Student: Which surface of the target does this antibody cover? The target is a DUF2591 domain-containing protein from Pseudomonadota.
Target: MTDRELLERAARAAGIDAEFHPDEAYESEGMWLKGARSPDNSAYWNPLHDDGDALRLAVALRMNLVLVTFGASARCEDAPSKWADENLSATDDPYAATRRAIVRAAAAMCPTEGGEG
Starting design, VH and VL: VH: QVQLVQSGAELKKPGASVKLSCKASGYTFTKNYISWVKQATGQGLEWIGEISPKYGYSYYNEKFKGRATLTADKSTSTAYMELRSLRSEDSAVYFCARQSSNNGLDIWGTGTTVTVSS VL: DIQMTQSPSSLSASVGDRVTITCKASDHVYFHLAWYQQKPGQAPRLLISGVSTLQTGVPSRFSGSGTGKDYTLTISSLQPEDFATYYCQQSSLTSVTFGGGTKVEIK

A model of the two together, with the target as the first chain:
Amino acid sequence: MTDRELLERAARAAGIDAEFHPDEAYESEGMWLKGARSPDNSAYWNPLHDDGDALRLAVALRMNLVLVTFGASARCEDAPSKWADENLSATDDPYAATRRAIVRAAAAMCPTEGGEG
Amino acid sequence: QVQLVQSGAELKKPGASVKLSCKASGYTFTKNYISWVKQATGQGLEWIGEISPKYGYSYYNEKFKGRATLTADKSTSTAYMELRSLRSEDSAVYFCARQSSNNGLDIWGTGTTVTVSS
Amino acid sequence: DIQMTQSPSSLSASVGDRVTITCKASDHVYFHLAWYQQKPGQAPRLLISGVSTLQTGVPSRFSGSGTGKDYTLTISSLQPEDFATYYCQQSSLTSVTFGGGTKVEIK
């Protein structure tokens, strides 16, 4: 699953009205918040890269987090068996692993798999 | 009291389909996922899949994907598992089980025996 | 998918013995691990979830421990009603898998 797909599904799970904008010319890749028009407002939501966006996502979806020396794991309480695990041996960045676990757990709440036969 | 009541034994021929039922009582049906677990005679436990009755989302063990279909009926508090293209290795007891908020299967049905024979 | 290798496959013990059953996972399981007891002709019964949390009504002689890939169920003083088969189970986004089972026989 691509980062775009993860972000789109996570936004839907959280009820965030946004669309993906690739940042080819800027450093602000992510979900563009619909209605954001002012330079004084954050125009982008990206919990893969922003700690605050990730924490707010986890709170909004009532996530359980497991943070251990070898990685991070997250689940939504409404999907109790769907733990998203991120092993540290792949990245060595515990903040990135935690953000990714949160986003993957959120994306699991809006799965295309739910419709697969 | 919380319970899951499963449908009766089934005798099927290879190539047929079976649809098993699991009726929940004693709790709010939409608050918990329902898992389905296979146990062949003298064998261990094998997870088939699970369904969210609240959302209708279902998740499958890859071994059963394409042959198993999980559904839930909120109006009757009943979960269903359909297994298609039956073969002799599908002969087993099939359990439904409620998934607790602590990620364990805390309430189990008594199982439905499915026998597939020529 | 994460494979769960349970050992031993069977054991015999006397009433009062300390019994230890292990599960080894092919990858990290974090804390989403459960233990079940199953007697012949019955459905499994949840004993422990979240590695170490006893289900309501489970005797305190049962305990669970472990982290990473290695998990243990311990019965501190085996009782006659504890003869059964025991299973571990992990759950993750991509798979739910059980161990192969450990049959505990009482001498």
């Amino acid at each position: 699953m691509t980062d775009r797909e993860l972000l789109e599904r996570a936004a839907r799970a959280a009820g965030i009205d946004a669309e993906f904008h690739p940042d080819e010319a800027y450093e602000s890749e992510g979900m563009w918040l619909k209605g954001a028009r002012s330079p004084d407002n954050s125009a982008y939501w990206n919990p893969l890269h922003d700690d605050g966006d990730a924490l707010r996502l986890a709170v909004a979806l009532r996530m359980n987090l497991v943070l251990v020396t070898f990685g991070a794991s997250a689940r939504c309480e409404d999907a109790p068996s769907k733990w998203a695990d991120e092993n540290l041996s792949a990245t060595d960045d515990p903040y990135a692993a935690t953000r990714r676990a949160i986003v993957r757990a959120a994306a699991a709440m809006c799965p295309t798999e739910g419709g697969e036969g | 009291q919380v319970q899951l009541v499963q449908s009766g034994a089934e005798l099927k021929k290879p190539g047929a389909s079976v649809k098993l039922s699991c009726k929940a009582s004693g709790y709010t049906f939409t608050k918990n996922y329902i898992s389905w677990v296979k146990q062949a005679t003298g064998q261990g436990l094998e997870w088939i899949g699970e369904i969210s009755p609240k959302y209708g989302y279902s998740y499958y063990n890859e071994k059963f994907k394409g042959r198993a279909t999980l559904t839930a009926d909120k109006s009757t508090s009943t979960a269903y598992m359909e297994l298609r293209s039956l073969r002799s290795e599908d002969s087993a007891v099939y359990f439904c089980a409620r998934q607790s908020s602590n990620n364990g299967l805390d309430i189990w049905g008594t199982g439905t025996t499915v026998t597939v024979s020529s | 998918d994460i494979q769960m290798t349970q050992s031993p496959s069977s054991l015999s013990a006397s009433v009062g013995d300390r019994v230890t059953i292990t599960c080894k996972a092919s990858d990290h399981v974090y804390f989403h691990l459960a233990w079940y007891q199953q007697k012949p002709g019955q459905a499994p019964r949840l004993l422990i979830s979240g590695v170490s949390t006893l289900q309501t009504g489970v005797p305190s002689r049962f305990s669970g421990s472990g982290t990473g890939k290695d998990y243990t169920l311990t019965i501190s003083s085996l009782q006659p009603e504890d003869f059964a088969t025991y299973y571990c189970q992990q759950s993750s986004l991509t798979s739910v898998t059980f161990g192969g089972g450990t049959k505990v026989e009482i001498k």

Tutor: The binder covers a mixed patch. VL CDR1 lies over target strands around Val68, Phe70, Gly71, Ala72, Asp85 and Asn87. VH sits over the loop from Asp78 to Lys82 and the stretch from Met109 to Gly115. Binder residues carry a VH or VL label, numbered sequentially along each chain; unlabelled residues belong to the target. Every structure here is a computer model, and every verdict on binding is computed from such models, not measured.

Student: The first variant has three substitutions: VH Tyr55 to Phe and VH Tyr57 to Pro, both in CDR2, and VL Tyr30 to Phe in CDR1. How does it compare with the start?

Tutor: Together they are predicted to be beneficial, so all three carry forward. VH Tyr55 hydrogen-bonded to Asp78 and packed on Met109; Phe55 packs on Asp78, Ala79 and Met109. VH position 57 trades packing on Pro111 for Gly114. VL Phe30 gives up hydrogen bonds to Asn87 and the backbone of Glu86, but its ring still covers Val68, Phe70 and Ala72. Perhaps these greasy surfaces reward an aromatic ring more than its hydroxyl. The whole binder also shifts, so no single substitution can take the credit.

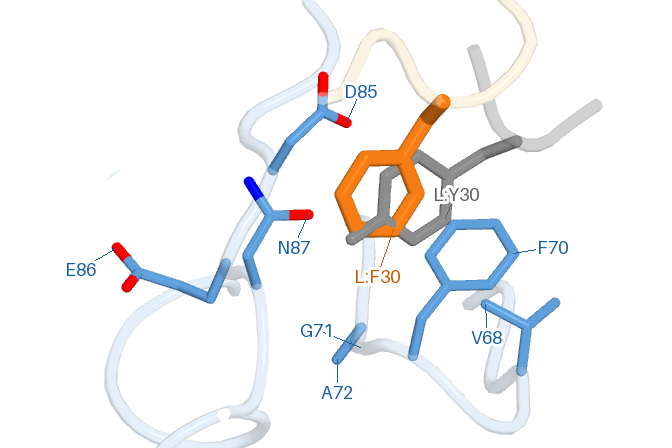
VL Tyr30 to Phe beside Val68, Phe70, Asp85 and Asn87, with the old side chain gray, the new one orange and the target blue. In every panel, a dashed line is a polar contact in that particular model; the text goes by what most predictions agree on, which may be fewer bonds.

Student: Next, VH Gly56 to Thr, alone, in CDR2. Gly56 has no steady contact with the target. What does a side chain do there?

Tutor: Predicted affinity rises, and Thr56 joins the best design so far. Its side chain hydrogen-bonds to Arg9 and to the backbone of Cys110, and packs on Thr112. Its own backbone also bonds to Arg9 and Cys110. The binder shifts again, and VH Lys54 swaps its salt bridge with Asp78 for backbone pairing with Thr112. A small polar side chain probably suits this polar spot.

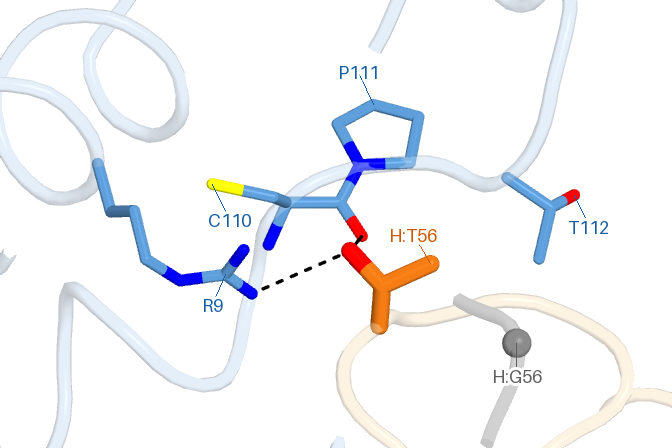
VH Gly56 to Thr, near Arg9, Cys110, Pro111 and Thr112.

Student: Then three at once: VH Tyr33 to Gly in CDR1, VH Phe55 to Met, and VL Asp27 to Glu in CDR1?

Tutor: This variant is predicted to be strongly deleterious. Before it, Tyr33 packed on Lys82, Phe55 on Asp78, Ala79 and Met109, and VL Asp27 hydrogen-bonded to Asn87. Afterwards the model cannot place the binder reliably, so there are no new contacts to read. Gly33 has no side chain to pack with, which may contribute, but the three effects can't be separated.

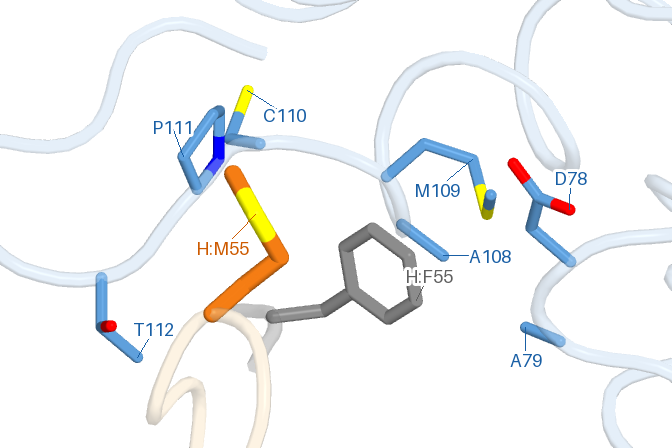
VH Phe55 to Met, near Asp78, Ala79, Met109 and Thr112.

Student: What about VH Lys54 to Phe, a single substitution in CDR2?

Tutor: It is predicted to be harmful, plainly though not drastically. Phe54 keeps the backbone pairing with Thr112 and adds packing on Pro80. Meanwhile, the backbone bonds from VH Pro53 to Thr112 and from VH Ser101 to Arg75 disappear. The extra greasy contact apparently doesn't make up for what is lost around it.

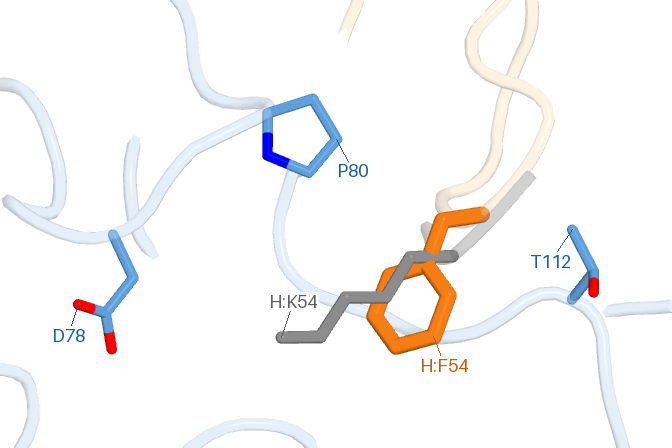
VH Lys54 to Phe, near Asp78, Pro80 and Thr112.

Student: Now VH Thr56 to Phe, with VL Phe31 to Leu and VL His32 to Phe, both in CDR1?

Tutor: Predicted affinity falls sharply, and the binder loses its dependable placement. Thr56 had been bonding to Arg9 and Cys110, VL Phe31 packing on Val66 and Trp83, and VL His32 packing on Trp83 while hydrogen-bonding to Asp85. Phe can't form side-chain hydrogen bonds at position 56 or 32, a likely part of the problem, but the blame can't be divided among the three.

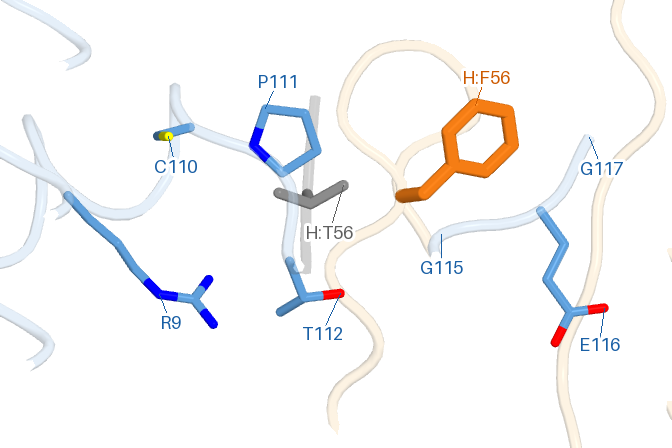
VH Thr56 to Phe, near Arg9, Cys110, Pro111 and Thr112.

Student: And VH Phe55 to Leu with two changes in VL CDR1, His28 to Ile and Phe30 to Ala?

Tutor: As a set they are predicted to be severely damaging, again with no trustworthy placement. VL His28 had packed on Phe70, and VL Phe30 had spanned Val68 to Ala72, plus Ser73 and Asp85. Ala is far too small to cover that area, so it is a reasonable suspect, though not a proven one.

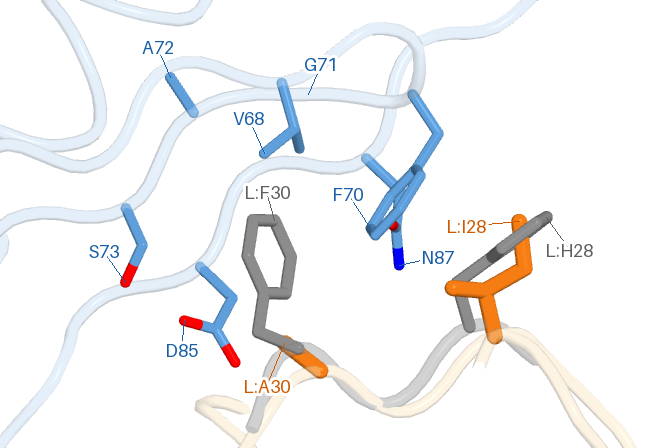
VL Phe30 to Ala and His28 to Ile, near Val68, Phe70, Asp85 and Asn87.

Student: Does VH Phe55 to Leu do any better paired with VH Ser52 to Gly, also in CDR2?

Tutor: No, the pair is predicted to be highly deleterious. Ser52 only grazed Thr112, whereas Phe55 packed on Asp78, Ala79 and Met109. The placement is lost once more. Leu lacks the flat ring of Phe, which may matter more than the lightly engaged Ser52, but this pair can't settle it.

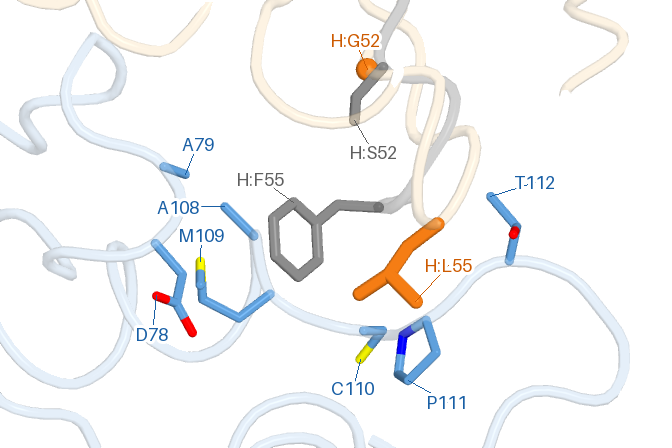
VH Phe55 to Leu and Ser52 to Gly, near Asp78, Ala79, Met109 and Thr112.

Student: VH Ser101 to Pro, alone in CDR3, removes a backbone donor. Does that matter?

Tutor: It is predicted to be neutral, and the best design so far keeps Ser101. Pro101 still packs on Pro80 but loses the backbone hydrogen bond to Arg75. That bond therefore seems to contribute little.

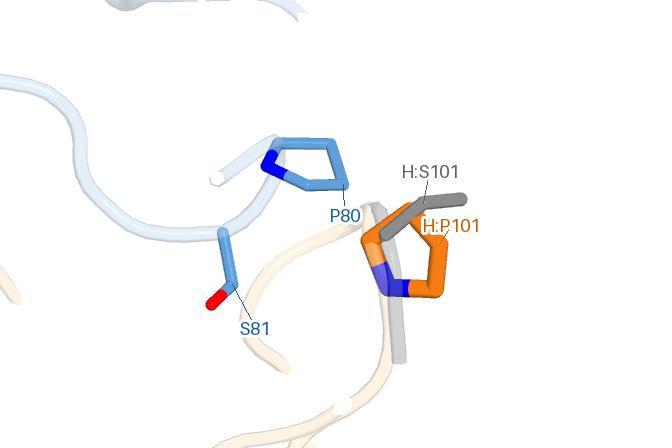
VH Ser101 to Pro, near Pro80 and Ser81.

Student: The next variant combines VH Tyr33 to Asn, Phe55 to Tyr and Thr56 to Gly. What happens?

Tutor: Predicted affinity drops by a large margin. Asn33 only brushes Pro80 and Lys82. Tyr55 leaves Asp78 and Ala79 for Pro80, Cys110 and Pro111, while keeping Met109. Gly56 gives up its contacts with Arg9, Cys110 and Thr112, and the neighboring backbone bonds to Thr112 go too. Losing the Thr side chain fits the earlier gain at 56, but three changes share this result.

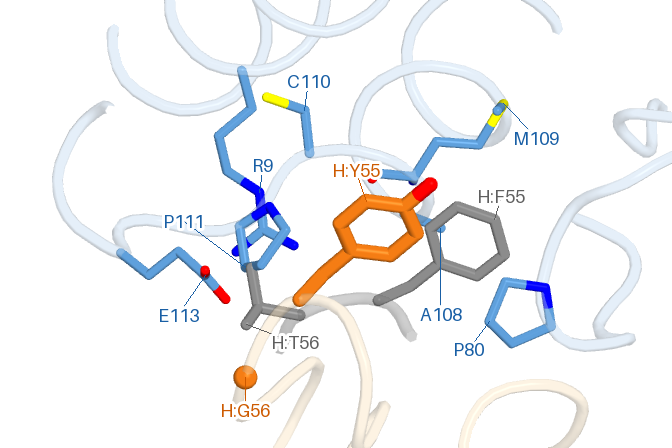
VH Phe55 to Tyr and Thr56 to Gly, near Arg9, Met109, Cys110 and Pro111.

Student: And VH Pro57 to Ile, together with VL Thr94 to Glu in CDR3?

Tutor: The pair is predicted to be very harmful. Pro57 packed on Arg9; Ile57 merely skims Arg9, Ala108 and Cys110. VL Glu94 loses even the faint touch Thr94 had with Arg104, so the opposite charges never meet. Backbone bonds from VH Pro53, Lys54 and Thr56 vanish as well. Possibly Ile disturbs this loop, but the pair hides each one's share.

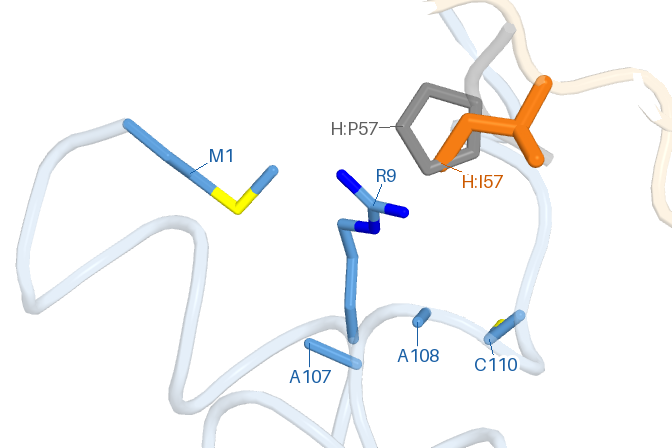
VH Pro57 to Ile, near Met1, Arg9, Ala108 and Cys110.

Student: Next come VH Tyr33 to Glu and VH Gln99 to Met, the latter in CDR3. Is a charge welcome at 33?

Tutor: The combination is predicted to be advantageous, and both substitutions carry forward. Glu33 forms a salt bridge with Lys82, packs on it, and hydrogen-bonds to Ser81. Met99 keeps only a light touch on Ser81, where Gln99 had a hydrogen bond. VH Glu50 loses its own salt bridge with Lys82. Opposite charges make Glu33 the likelier source of the gain, but the two were not tested apart.

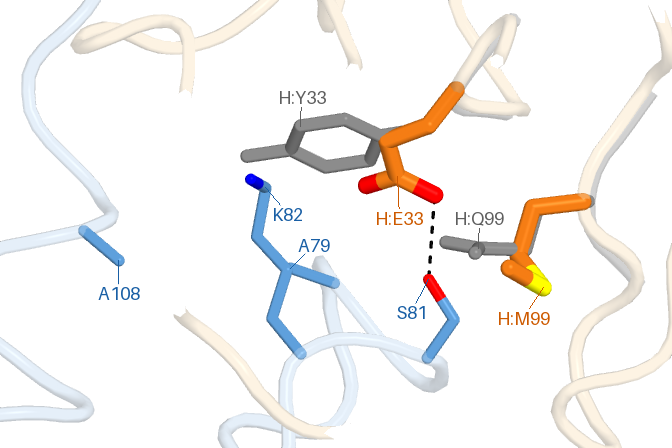
VH Tyr33 to Glu and Gln99 to Met, near Ala79, Ser81 and Lys82.

Student: VL His32 to Leu, this time by itself?

Tutor: That is predicted to be damaging, to a moderate degree. Leu32 still packs on Trp83 but drops the hydrogen bond to Asp85. VH Glu50 regains its salt bridge with Lys82, and VH Phe55 packs there too, yet neither compensates. Leu can't offer Asp85 a polar partner, the probable reason.

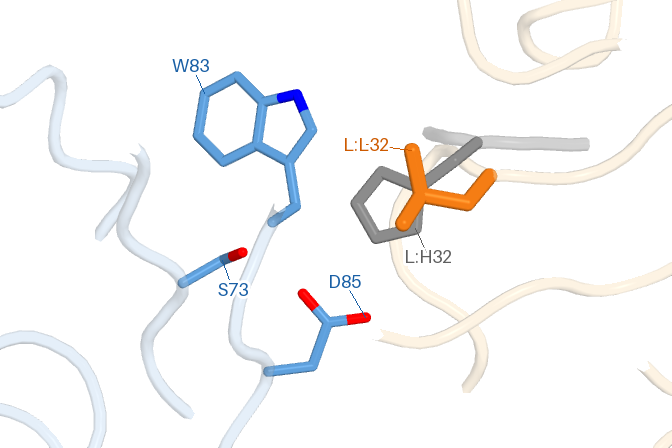
VL His32 to Leu, near Ser73, Trp83 and Asp85.

Student: What about VH Ser100 to Arg in CDR3, with VL Phe30 and Phe31 both to Leu?

Tutor: Predicted affinity falls heavily. Arg100 grazes Ser81 just as Ser100 did. VL Leu30 loses Val68 and Ser73, and VL Leu31 loses Trp83 while holding Val66. Without their rings, the two Leu residues probably cover less of the strands, though the variant doesn't isolate them.

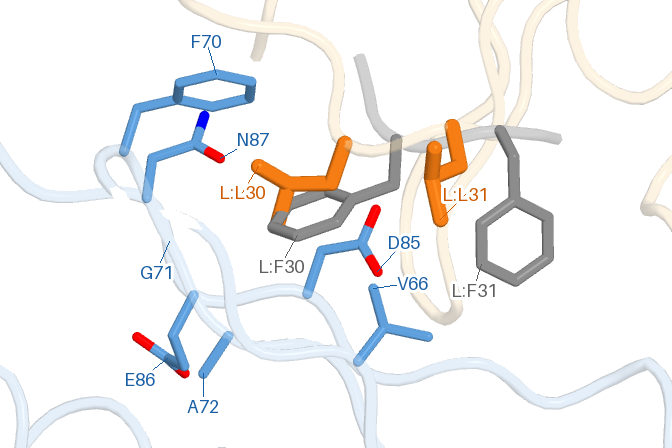
VL Phe30 and Phe31 to Leu, near Val66, Phe70, Ala72 and Asp85.

Student: Would a branched side chain work instead: VL Phe30 to Ile, alongside VH Ser52 to Ala?

Tutor: The two are predicted to be deleterious, though less so than the previous variant. Ile30 touches the same residues as Phe30, and Ala52 only brushes Pro80. Elsewhere, VH Glu33 exchanges its salt bridge with Lys82 for hydrogen bonds to the backbones of Ser81 and Lys82, and VH Phe55 leaves Asp78. The lost charge pairing may count, but the contacts don't show which substitution is responsible.

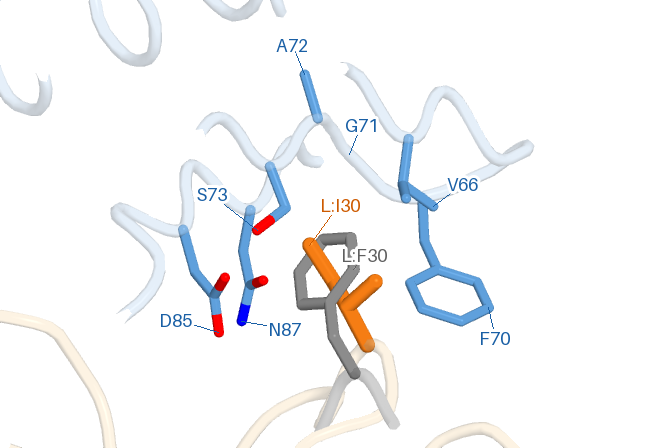
VL Phe30 to Ile, near Val68, Phe70, Ala72 and Asp85.

Student: And VH Pro57 to Arg with VL Phe30 to Leu?

Tutor: Together they are predicted to be profoundly damaging. Pro57 packed on Met1 and Arg9; Arg57 instead hydrogen-bonds to the backbone of Ala108. VL Leu30 keeps Phe70, Ser73 and Asp85 but loses Val68, Gly71 and Ala72. The binder shifts, and Glu33 loses its salt bridge with Lys82. A second positive charge near Arg9 may be unwelcome, but the shift blurs any single cause.

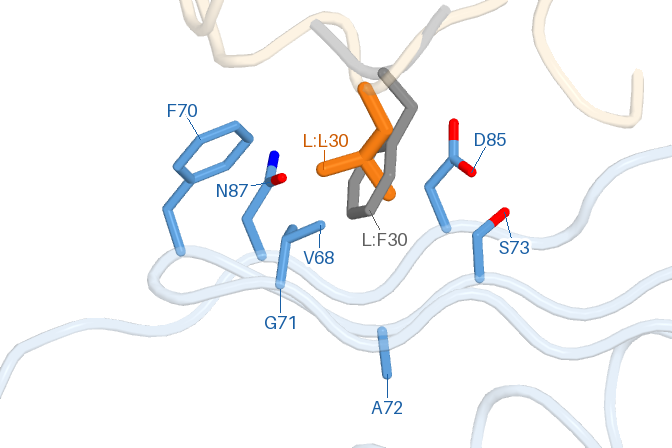
VL Phe30 to Leu, near Val68, Phe70, Ala72 and Asp85.

Student: So which design finishes best?

Tutor: It is the one carrying VH Glu33, Phe55, Thr56, Pro57 and Met99, plus VL Phe30, and its predicted improvement over the start is large.
Final design, VH and VL: VH: QVQLVQSGAELKKPGASVKLSCKASGYTFTKNEISWVKQATGQGLEWIGEISPKFTPSYYNEKFKGRATLTADKSTSTAYMELRSLRSEDSAVYFCARMSSNNGLDIWGTGTTVTVSS VL: DIQMTQSPSSLSASVGDRVTITCKASDHVFFHLAWYQQKPGQAPRLLISGVSTLQTGVPSRFSGSGTGKDYTLTISSLQPEDFATYYCQQSSLTSVTFGGGTKVEIK

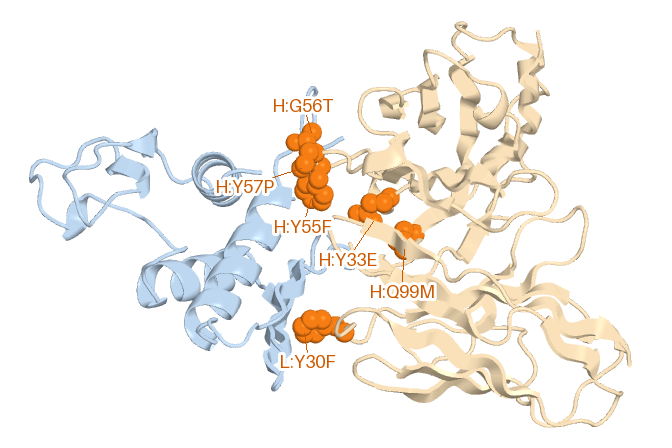
The whole final complex, with the target pale blue, the binder pale orange and the side chains that differ from the start as orange spheres.

Student: What, then, does this target want from a binder?

Tutor: The predictions favor aromatic rings in VL CDR1. Phe30 spans Val68 to Ala72, and every variant with Ala, Leu or Ile there does worse, always in company. Phe31 packs on Val66 and Trp83, and Leu appears only in losing sets. At VL 32, keep His to reach Asp85; the lone change to Leu supports that.

In VH, small, polar Thr56 has the clearest support, because its gain over Gly was tested alone. Phe55 suits Asp78, Ala79 and Met109, while Met, Leu and Tyr fare badly in combinations. Pro57 looks preferable to Ile or Arg, with the same caution. An acid at 33 to meet Lys82 looks promising, though it arrived with Met99. Keep Lys54 rather than Phe; Ser101 tolerates Pro.

Above all, avoid shrinking the aromatic contacts or giving up the polar ones at Arg9, Cys110 and Asp85. Whether any of these designs truly binds remains unknown.